The target was the Xre/MbcA/ParS-like antitoxin toxin-binding domain-containing protein from bacteria.

Target sequence: MACRIMPSGTMHTGSSPMENIKELTKFMGGRSVVGTPKSDFEFIKIIRNGLPSKVIGCVVNSSAISEDVITNSLRIAKRTAARRKATATKLKPAESELIYRFSKVLVTATAILGDRDKARAWLLTENRALYGNRPIELLDTAIGFEDVKDVLYRIEYGVYS

Starting minibinder: SKEEIEEVAALLERLKDNKFSDRVLRKAYRRFEELMEKGENSEEEIKRYIDIIFDLALFFMSN

Co-folded model of the target and the binder:
């Protein structure tokens, strides 16, 4: 059995629907917010250091999904998010991970579904393939995040054996 | 399960004729045809892809 790999993901300068670091960086607020990662792997250090709290406003603006919907779906307490914004403190690593997952899924869905409005609507729409859940509701766990990415992968590439 | 597969195929054929203009939907239909032609996937994998295609078809009809 051949190892699982993403099709055509390695021979170009890091741009595919499943990994588009340039668009992810832009979505999250650019260099001043997330630096200049070259891959999803390089986000590990950024997440561990904590994202600037302004990232929340950046992803609200980029997604056109309200802060309340984002924080509620990701299980980030609203009072915590408000306090971090008011004091300009960094998000904790766990909060930063959740914002990264949201951003990753939305950027990936945009590339695969064709535009941001469709990606936003898709994240908010119940899916049978996700057991009746909306994609945004599953991002609070690693298993849910991987399931959402798998659905997007199969939309773009079909099934693999 | 065969019945479900044929129902999805029939749904996709109707959408192809009426509203199946989006690049994403055309790609999904072609991949579904490839999946059915190969016959190499488990029932579980086929069921999941059917659910994905059904979700996608309904989504584009609504949006």
């Amino acid at each position: 059995m051949a190892c699982r790999i993403m099709p055509s993901g390695t021979m170009h300068t890091g741009s595919s629907p499943m990994e588009n670091i340039k668009e992810l960086t832009k979505f999250m607020g650019g260099r001043s917010v997330v630096g200049t990662p070259k891959s999803d792997f390089e986000f590990i250090k950024i997440i561990r250091n904590g994202l600037p709290s302004k990232v929340i406003g950046c992803v609200v603006n980029s997604s056109a999904i309200s802060e309340d919907v984002i924080t509620n779906s990701l299980r980030i307490a609203k009072r915590t998010a408000a306090r971090r914004k008011a004091t300009a403190t960094k998000l904790k690593p766990a909060e930063s991970e959740l914002i990264y997952r949201f951003s990753k899924v939305l950027v990936t869905a945009t590339a695969i579904l064709g535009d941001r409005d469709k990606a936003r609507a898709w994240l908010l729409t119940e899916n049978r393939a996700l057991y009746g859940n909306r994609p945004i509701e599953l991002l609070d766990t690693a298993i849910g995040f991987e399931d959402v990415k798998d659905v997007l992968y199969r939309i773009e590439y079909g099934v693999y054996s | 399960s065969k019945e479900e597969i044929e129902e999805v195929a029939a749904l996709l054929e109707r959408l192809k004729d009426n509203k199946f203009s989006d690049r994403v939907l055309r790609k999904a239909y072609r991949r579904f045809e490839e999946l059915m032609e190969k016959g190499e996937n488990s029932e579980e994998e086929i069921k999941r892809y059917i659910d994905i295609i059904f979700d996608l078809a309904l989504f584009f009809m609504s949006n």

Every structure and binding outcome here was computed, and none was measured.

## Mutant 1: A28H

A28, on binder helix 2, had no steady contact with the target. With A28H, the binder was predicted to bind more weakly than the running best, at this point the starting design. The model found no convincing pose, leaving no contacts to explain the loss.

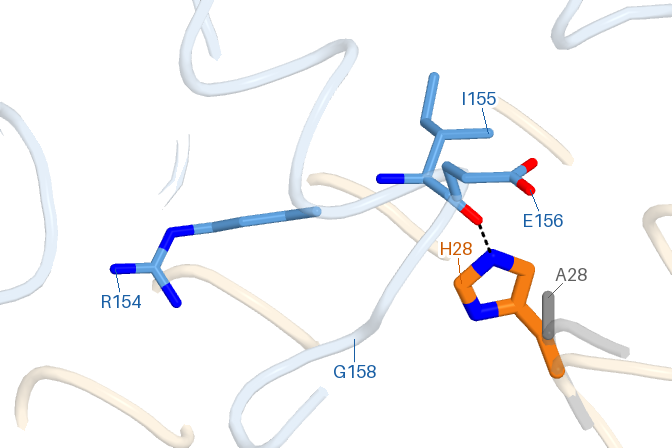
A28H near target R154, I155, E156 and G158, with the old side chain gray, the new one orange and target residues blue. Here and below, any dashes link polar atoms that lie close in one sampled model; only those that persist from model to model count as bonds in the text.

## Mutant 2: Y49M

Y49, on binder helix 3, lay against target R154, G158 and V159. According to the prediction, Y49M made the binder better at holding the target, and it became the running best. Methionine kept R154 and V159, while binder R48 gained packing against R154. A slimmer, flexible side chain probably fitted here more easily than a ring.

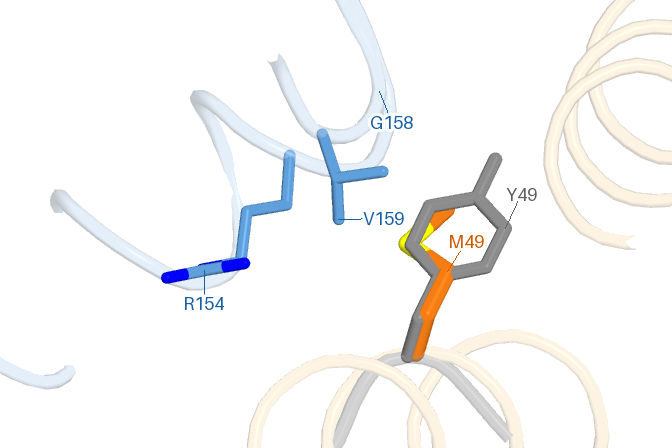
Y49M beside target R154, G158 and V159.

## Mutant 3: F54P

Binder F54, on helix 3, rested on target R128. Against the running best, the computed outcome for F54P was a large loss, with no reliable pose. Proline lacks the amide hydrogen a helix needs, so it likely distorted helix 3 as well as removing the ring.

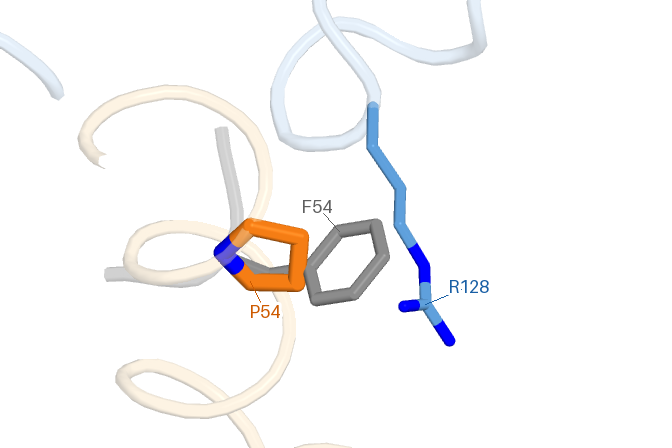
F54P beside target R128.

## Mutant 4: D55N/F59E

On binder helix 3, D55 touched target N127 and R128 and hydrogen-bonded to the backbone of R128 and A129. F59 sat against target K118, A121, W122 and T125. In the model, D55N/F59E greatly destabilized the complex, and no pose could be trusted. Either swap could be responsible: one removed a charge suited to backbone amides, and the other put a charge on a largely nonpolar patch.

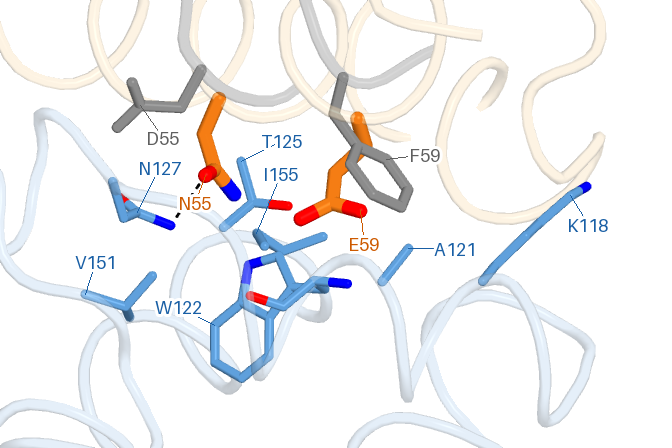
D55N/F59E with target K118, A121, W122, T125 and N127.

## Mutant 5: K27N

K27, on binder helix 2, packed against target E156 and formed a salt bridge with it. K27N lowered the predicted affinity. Asparagine, short and neutral, made no lasting contact, and a new hydrogen bond from binder E34 to target Y160 apparently did not compensate.

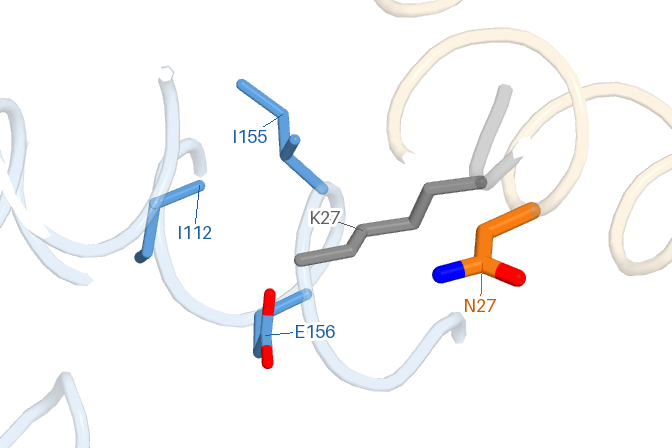
K27N near target I112, I155 and E156.

## Mutant 6: D55Y

This swap changed only D55, the binder's link to the backbone of target R128 and A129. The D55Y binder was predicted to bind far more weakly than the running best and had no credible pose. A bulky tyrosine probably could not reproduce a small carboxylate's close fit to that loop.

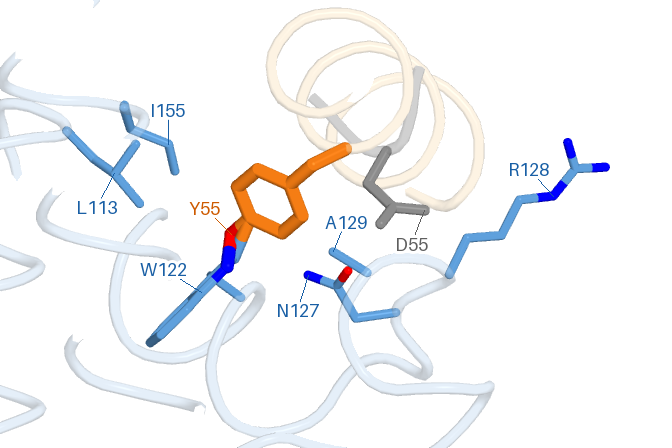
D55Y near target W122, N127, R128 and A129.

## Mutant 7: R23I/R48Y

Binder R23, on helix 2, hydrogen-bonded to the backbone of target A111. R48, on helix 3, formed salt bridges with target D147 and D150, bonded to the A129 backbone and lay against the like-charged R154. By the prediction, R23I/R48Y made the binder worse at holding the target.

I23 made no steady contact. Y48 packed against target A129, V151 and R154 and hydrogen-bonded to D150, while binder F20 replaced V24 on target L113. The lost salt bridges were a plausible cause, though the swaps were not separated.

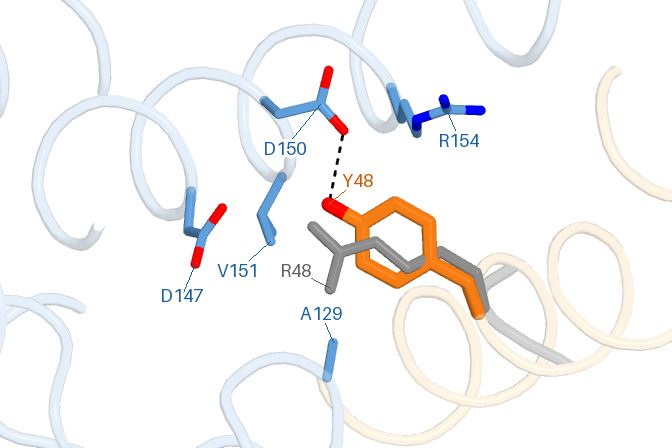
R48Y among target A129, D147, D150, V151 and R154.

## Mutant 8: R23A

Here binder R23, with its bond to the target A111 backbone, was changed alone. The computed outcome for R23A was about a wash, and the running best stayed. Alanine lost the bond, while binder D22 gained a salt bridge to target K118. R23 thus looked dispensable, which cast more suspicion on R48Y in the previous mutant.

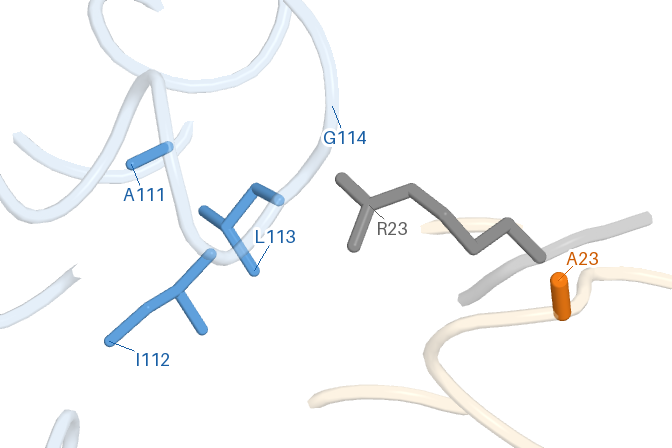
R23A near target A111, I112, L113 and G114.

## Mutant 9: R23L/E45W

Alongside the swap at binder R23, this mutant replaced E45 on helix 3, which formed a salt bridge with target R154. R23L/E45W was predicted to destabilize the complex. L23 had no stable contact, while W45 bonded to the target V159 backbone and lay against Y160 and S161. Since position 23 had tolerated alanine, the lost salt bridge seemed the likelier cost.

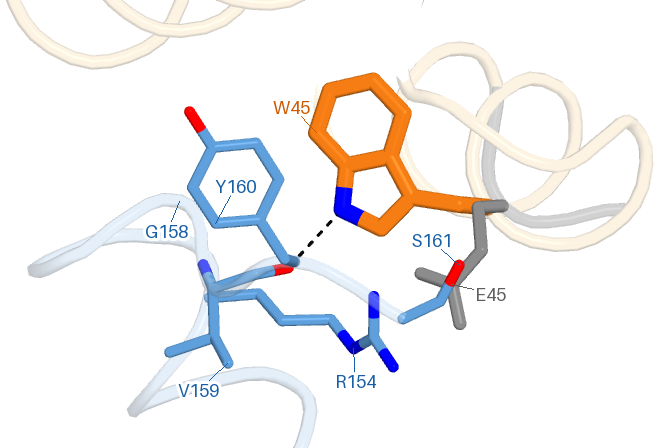
E45W near target R154, V159, Y160 and S161.

## Mutant 10: E45R

This swap reversed the charge of binder E45, the partner of target R154. E45R lowered the modelled affinity. Arginine bonded to the target V159 backbone but placed its positive charge near R154, and binder R48 lost its packing there. Both swaps at 45 suggested that an acid suited this pose.

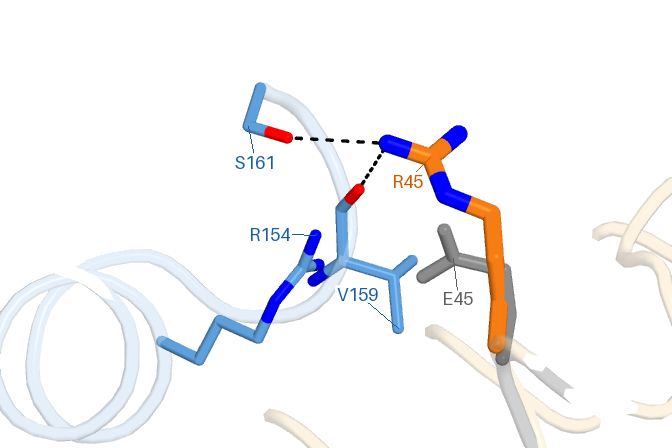
E45R near target R154, V159 and S161.

## Mutant 11: E40F/F59E

Binder E40, in a loop, only grazed target S161, whereas F59 covered target K118, A121, W122 and T125. The E40F/F59E binder was predicted to bind far more weakly than the running best, with no dependable pose. Both mutants carrying F59E had fared this way, suggesting that the patch disfavored an acid, although that swap was never made alone.

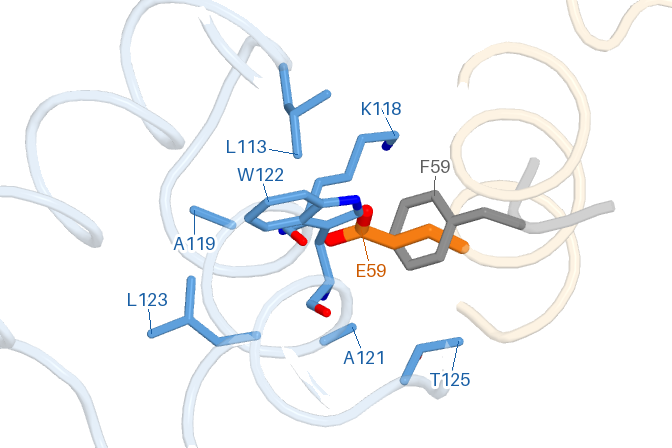
F59E laid onto the earlier design's pose, near target K118, A121, W122 and T125.

## Mutant 12: L56A

L56, on binder helix 3, packed against target I155. According to the prediction, L56A left the binder much worse at holding the target. Alanine lost that contact, and a new salt bridge from binder D22 to target K118 did not rescue it. The smaller side chain likely left a hydrophobic gap.

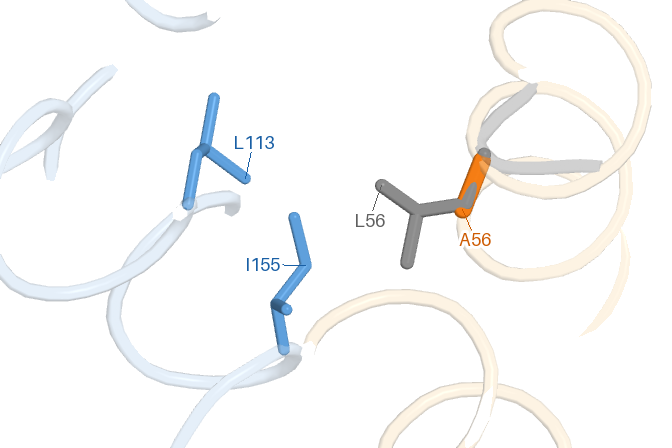
L56A near target L113 and I155.

## Mutant 13: A28H

Binder A28, with no steady target contact, was again swapped for histidine, now alongside M49. This time the computed outcome was a large gain, and A28H joined the running best.

The pose shifted. H28 hydrogen-bonded to the target I155 backbone and to Y160, packing against both. Binder V24 moved from target L113 to I112, and binder K27 traded its E156 salt bridge for a backbone bond and packing on Y157. Only Y49M distinguished this from mutant 1, so removing the tyrosine may have made room for the new arrangement.

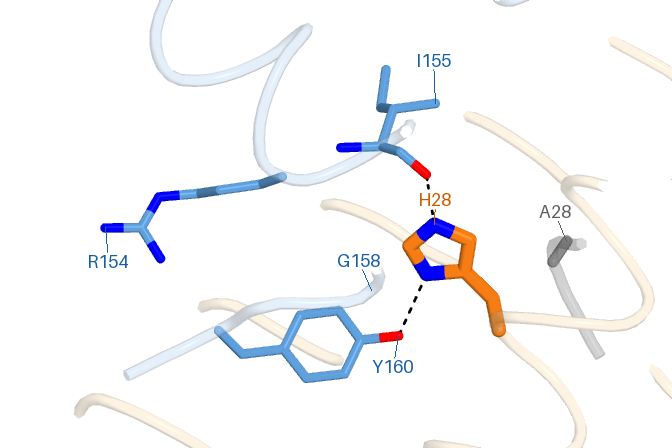
A28H among target R154, I155, G158 and Y160.

## Mutant 14: H28F

Binder H28 now packed against and hydrogen-bonded to target I155 and Y160. In the model, H28F strongly destabilized the complex. Phenylalanine touched target R154 and I155 without hydrogen bonding, and the pose moved, taking binder V24 off target I112 and K27 off Y157. The site seemed to need histidine's polar nitrogens as well as a ring.

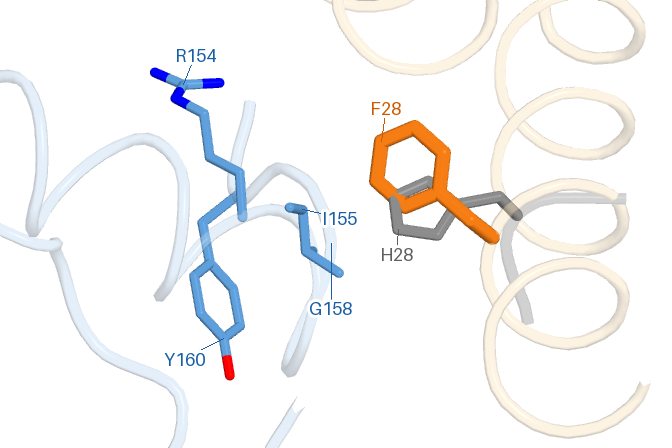
H28F among target R154, I155, G158 and Y160.

## Mutant 15: F32V

F32, on binder helix 2, had no regular contact with the target. F32V lowered the predicted affinity. Valine made no contact either, and binder E4 lost a salt bridge to target R128. The contacts explained little, though the phenylalanine may have supported the binder's own fold.

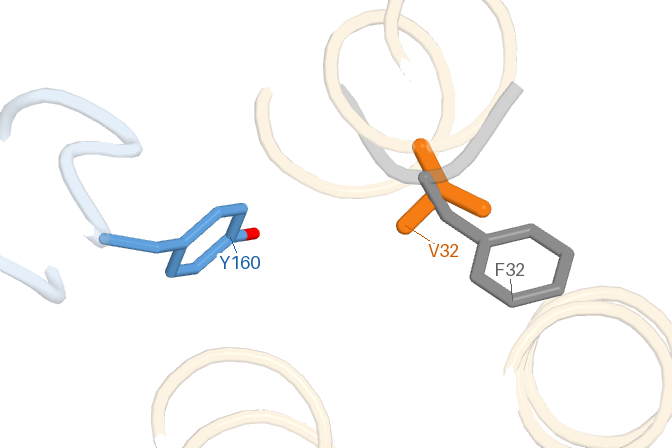
F32V near target Y160.

## Mutant 16: I53Y

I53, on binder helix 3, just brushed target Y160. The I53Y binder was predicted to bind far more weakly than the running best. Tyrosine found no steady partner, and the pose shifted. Binder R48 regained target A129 and D150, but binder H28 lost its bond to Y160 and V24 left I112. In this setting, the larger ring apparently unsettled the fit.

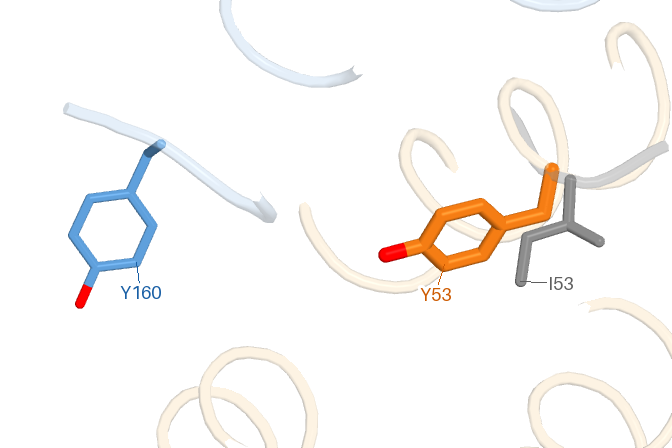
I53Y near target Y160.

## Mutant 17: R48F/L56A

In the running best, binder R48 lay against target R154 and Y160 and bonded to the backbone of Y160 and S161, while binder L56 touched target I155. By the prediction, R48F/L56A made the binder much worse at holding the target. F48 kept the packing without the hydrogen bonds, and A56 still reached I155. L56A had been costly alone earlier, so R48F could not be singled out.

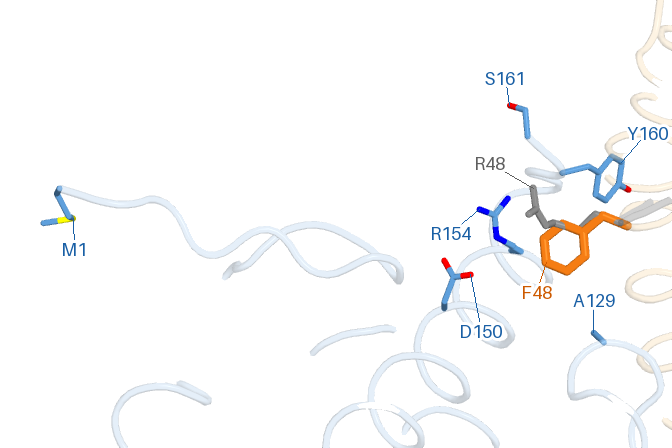
R48F near target A129, D150, R154, Y160 and S161.

## Mutant 18: I53Y/F59I

Binder I53 lightly touched target Y160, and F59 rested on target K118, A121 and W122. The computed outcome for I53Y/F59I was a gain, and both swaps entered the running best.

Y53 now packed against and hydrogen-bonded to target Y160, which lost its bond to binder H28. I59 kept the old patch and added T125. Binder F20 reached target L113, and K27 recovered its salt bridge to target E156. Since I53Y alone had been a large loss, the smaller I59 perhaps let helix 3 settle where tyrosine fitted. F59I was not tested by itself.

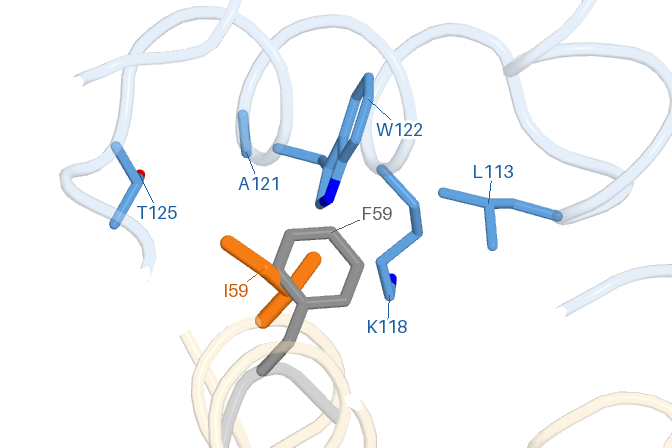
F59I against target L113, K118, A121, W122 and T125.

## Mutant 19: R31E

R31, on binder helix 2, bonded to the target G158 backbone and lay against G158 and Y160. R31E was predicted to destabilize the complex severely, and no convincing pose emerged. Glutamate cannot donate a hydrogen bond to a backbone carbonyl, and target E156 nearby may have repelled it.

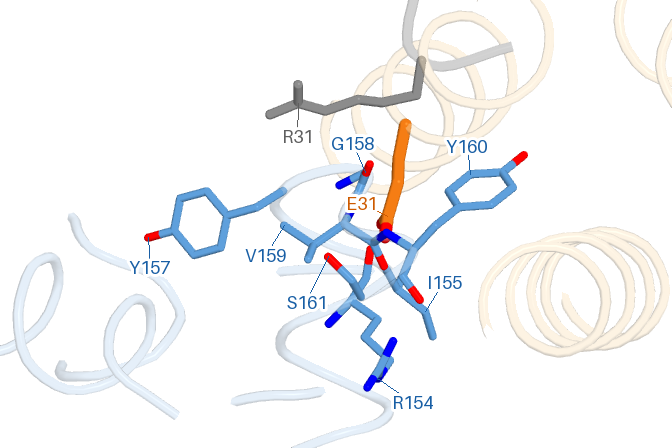
R31E laid onto the earlier design's pose, near target Y157, G158, V159 and Y160.

## The final design

The best design was mutant 18, carrying A28H/Y49M/I53Y/F59I. It was predicted to bind far better than the start, with a confidently modelled interface.

Final sequence: SKEEIEEVAALLERLKDNKFSDRVLRKHYRRFEELMEKGENSEEEIKRMIDIYFDLALIFMSN

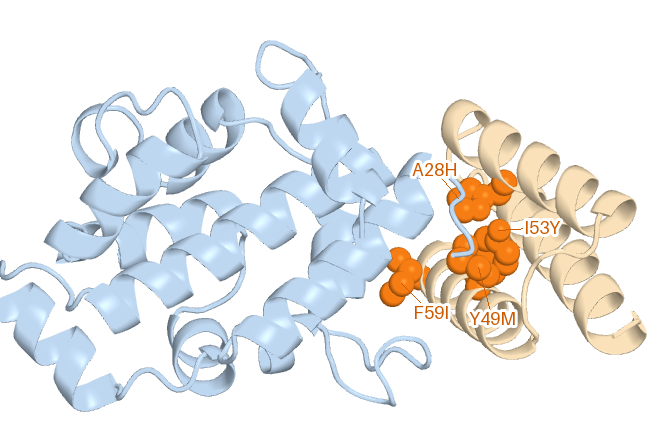
The final complex, with the target pale blue, the binder pale orange and side chains that differ from the start as orange spheres.

## What this target wants

On binder helix 3, the predictions favored hydrophobic side chains: I52 and L56 against target I155, I59 on the patch around target W122, and flexible M49 by target R154. They also favored D55 at the target R128–A129 backbone and R48 facing target D147 and D150. An acid at 45 was preferred while it paired with target R154.

On helix 2, the predictions favored hydrogen-bond donors toward the target's C-terminal residues: K27 at E156, H28 at I155 and R31 at G158. Binder position 23 tolerated alanine in the earlier pose.

They disfavored proline within helix 3, bulk at 55, smaller residues at 32 or 56, a purely nonpolar ring at 28, and acid at 31 and probably 59. Some preferences depended on other positions: H28 was favored only with M49, and Y53 only with I59.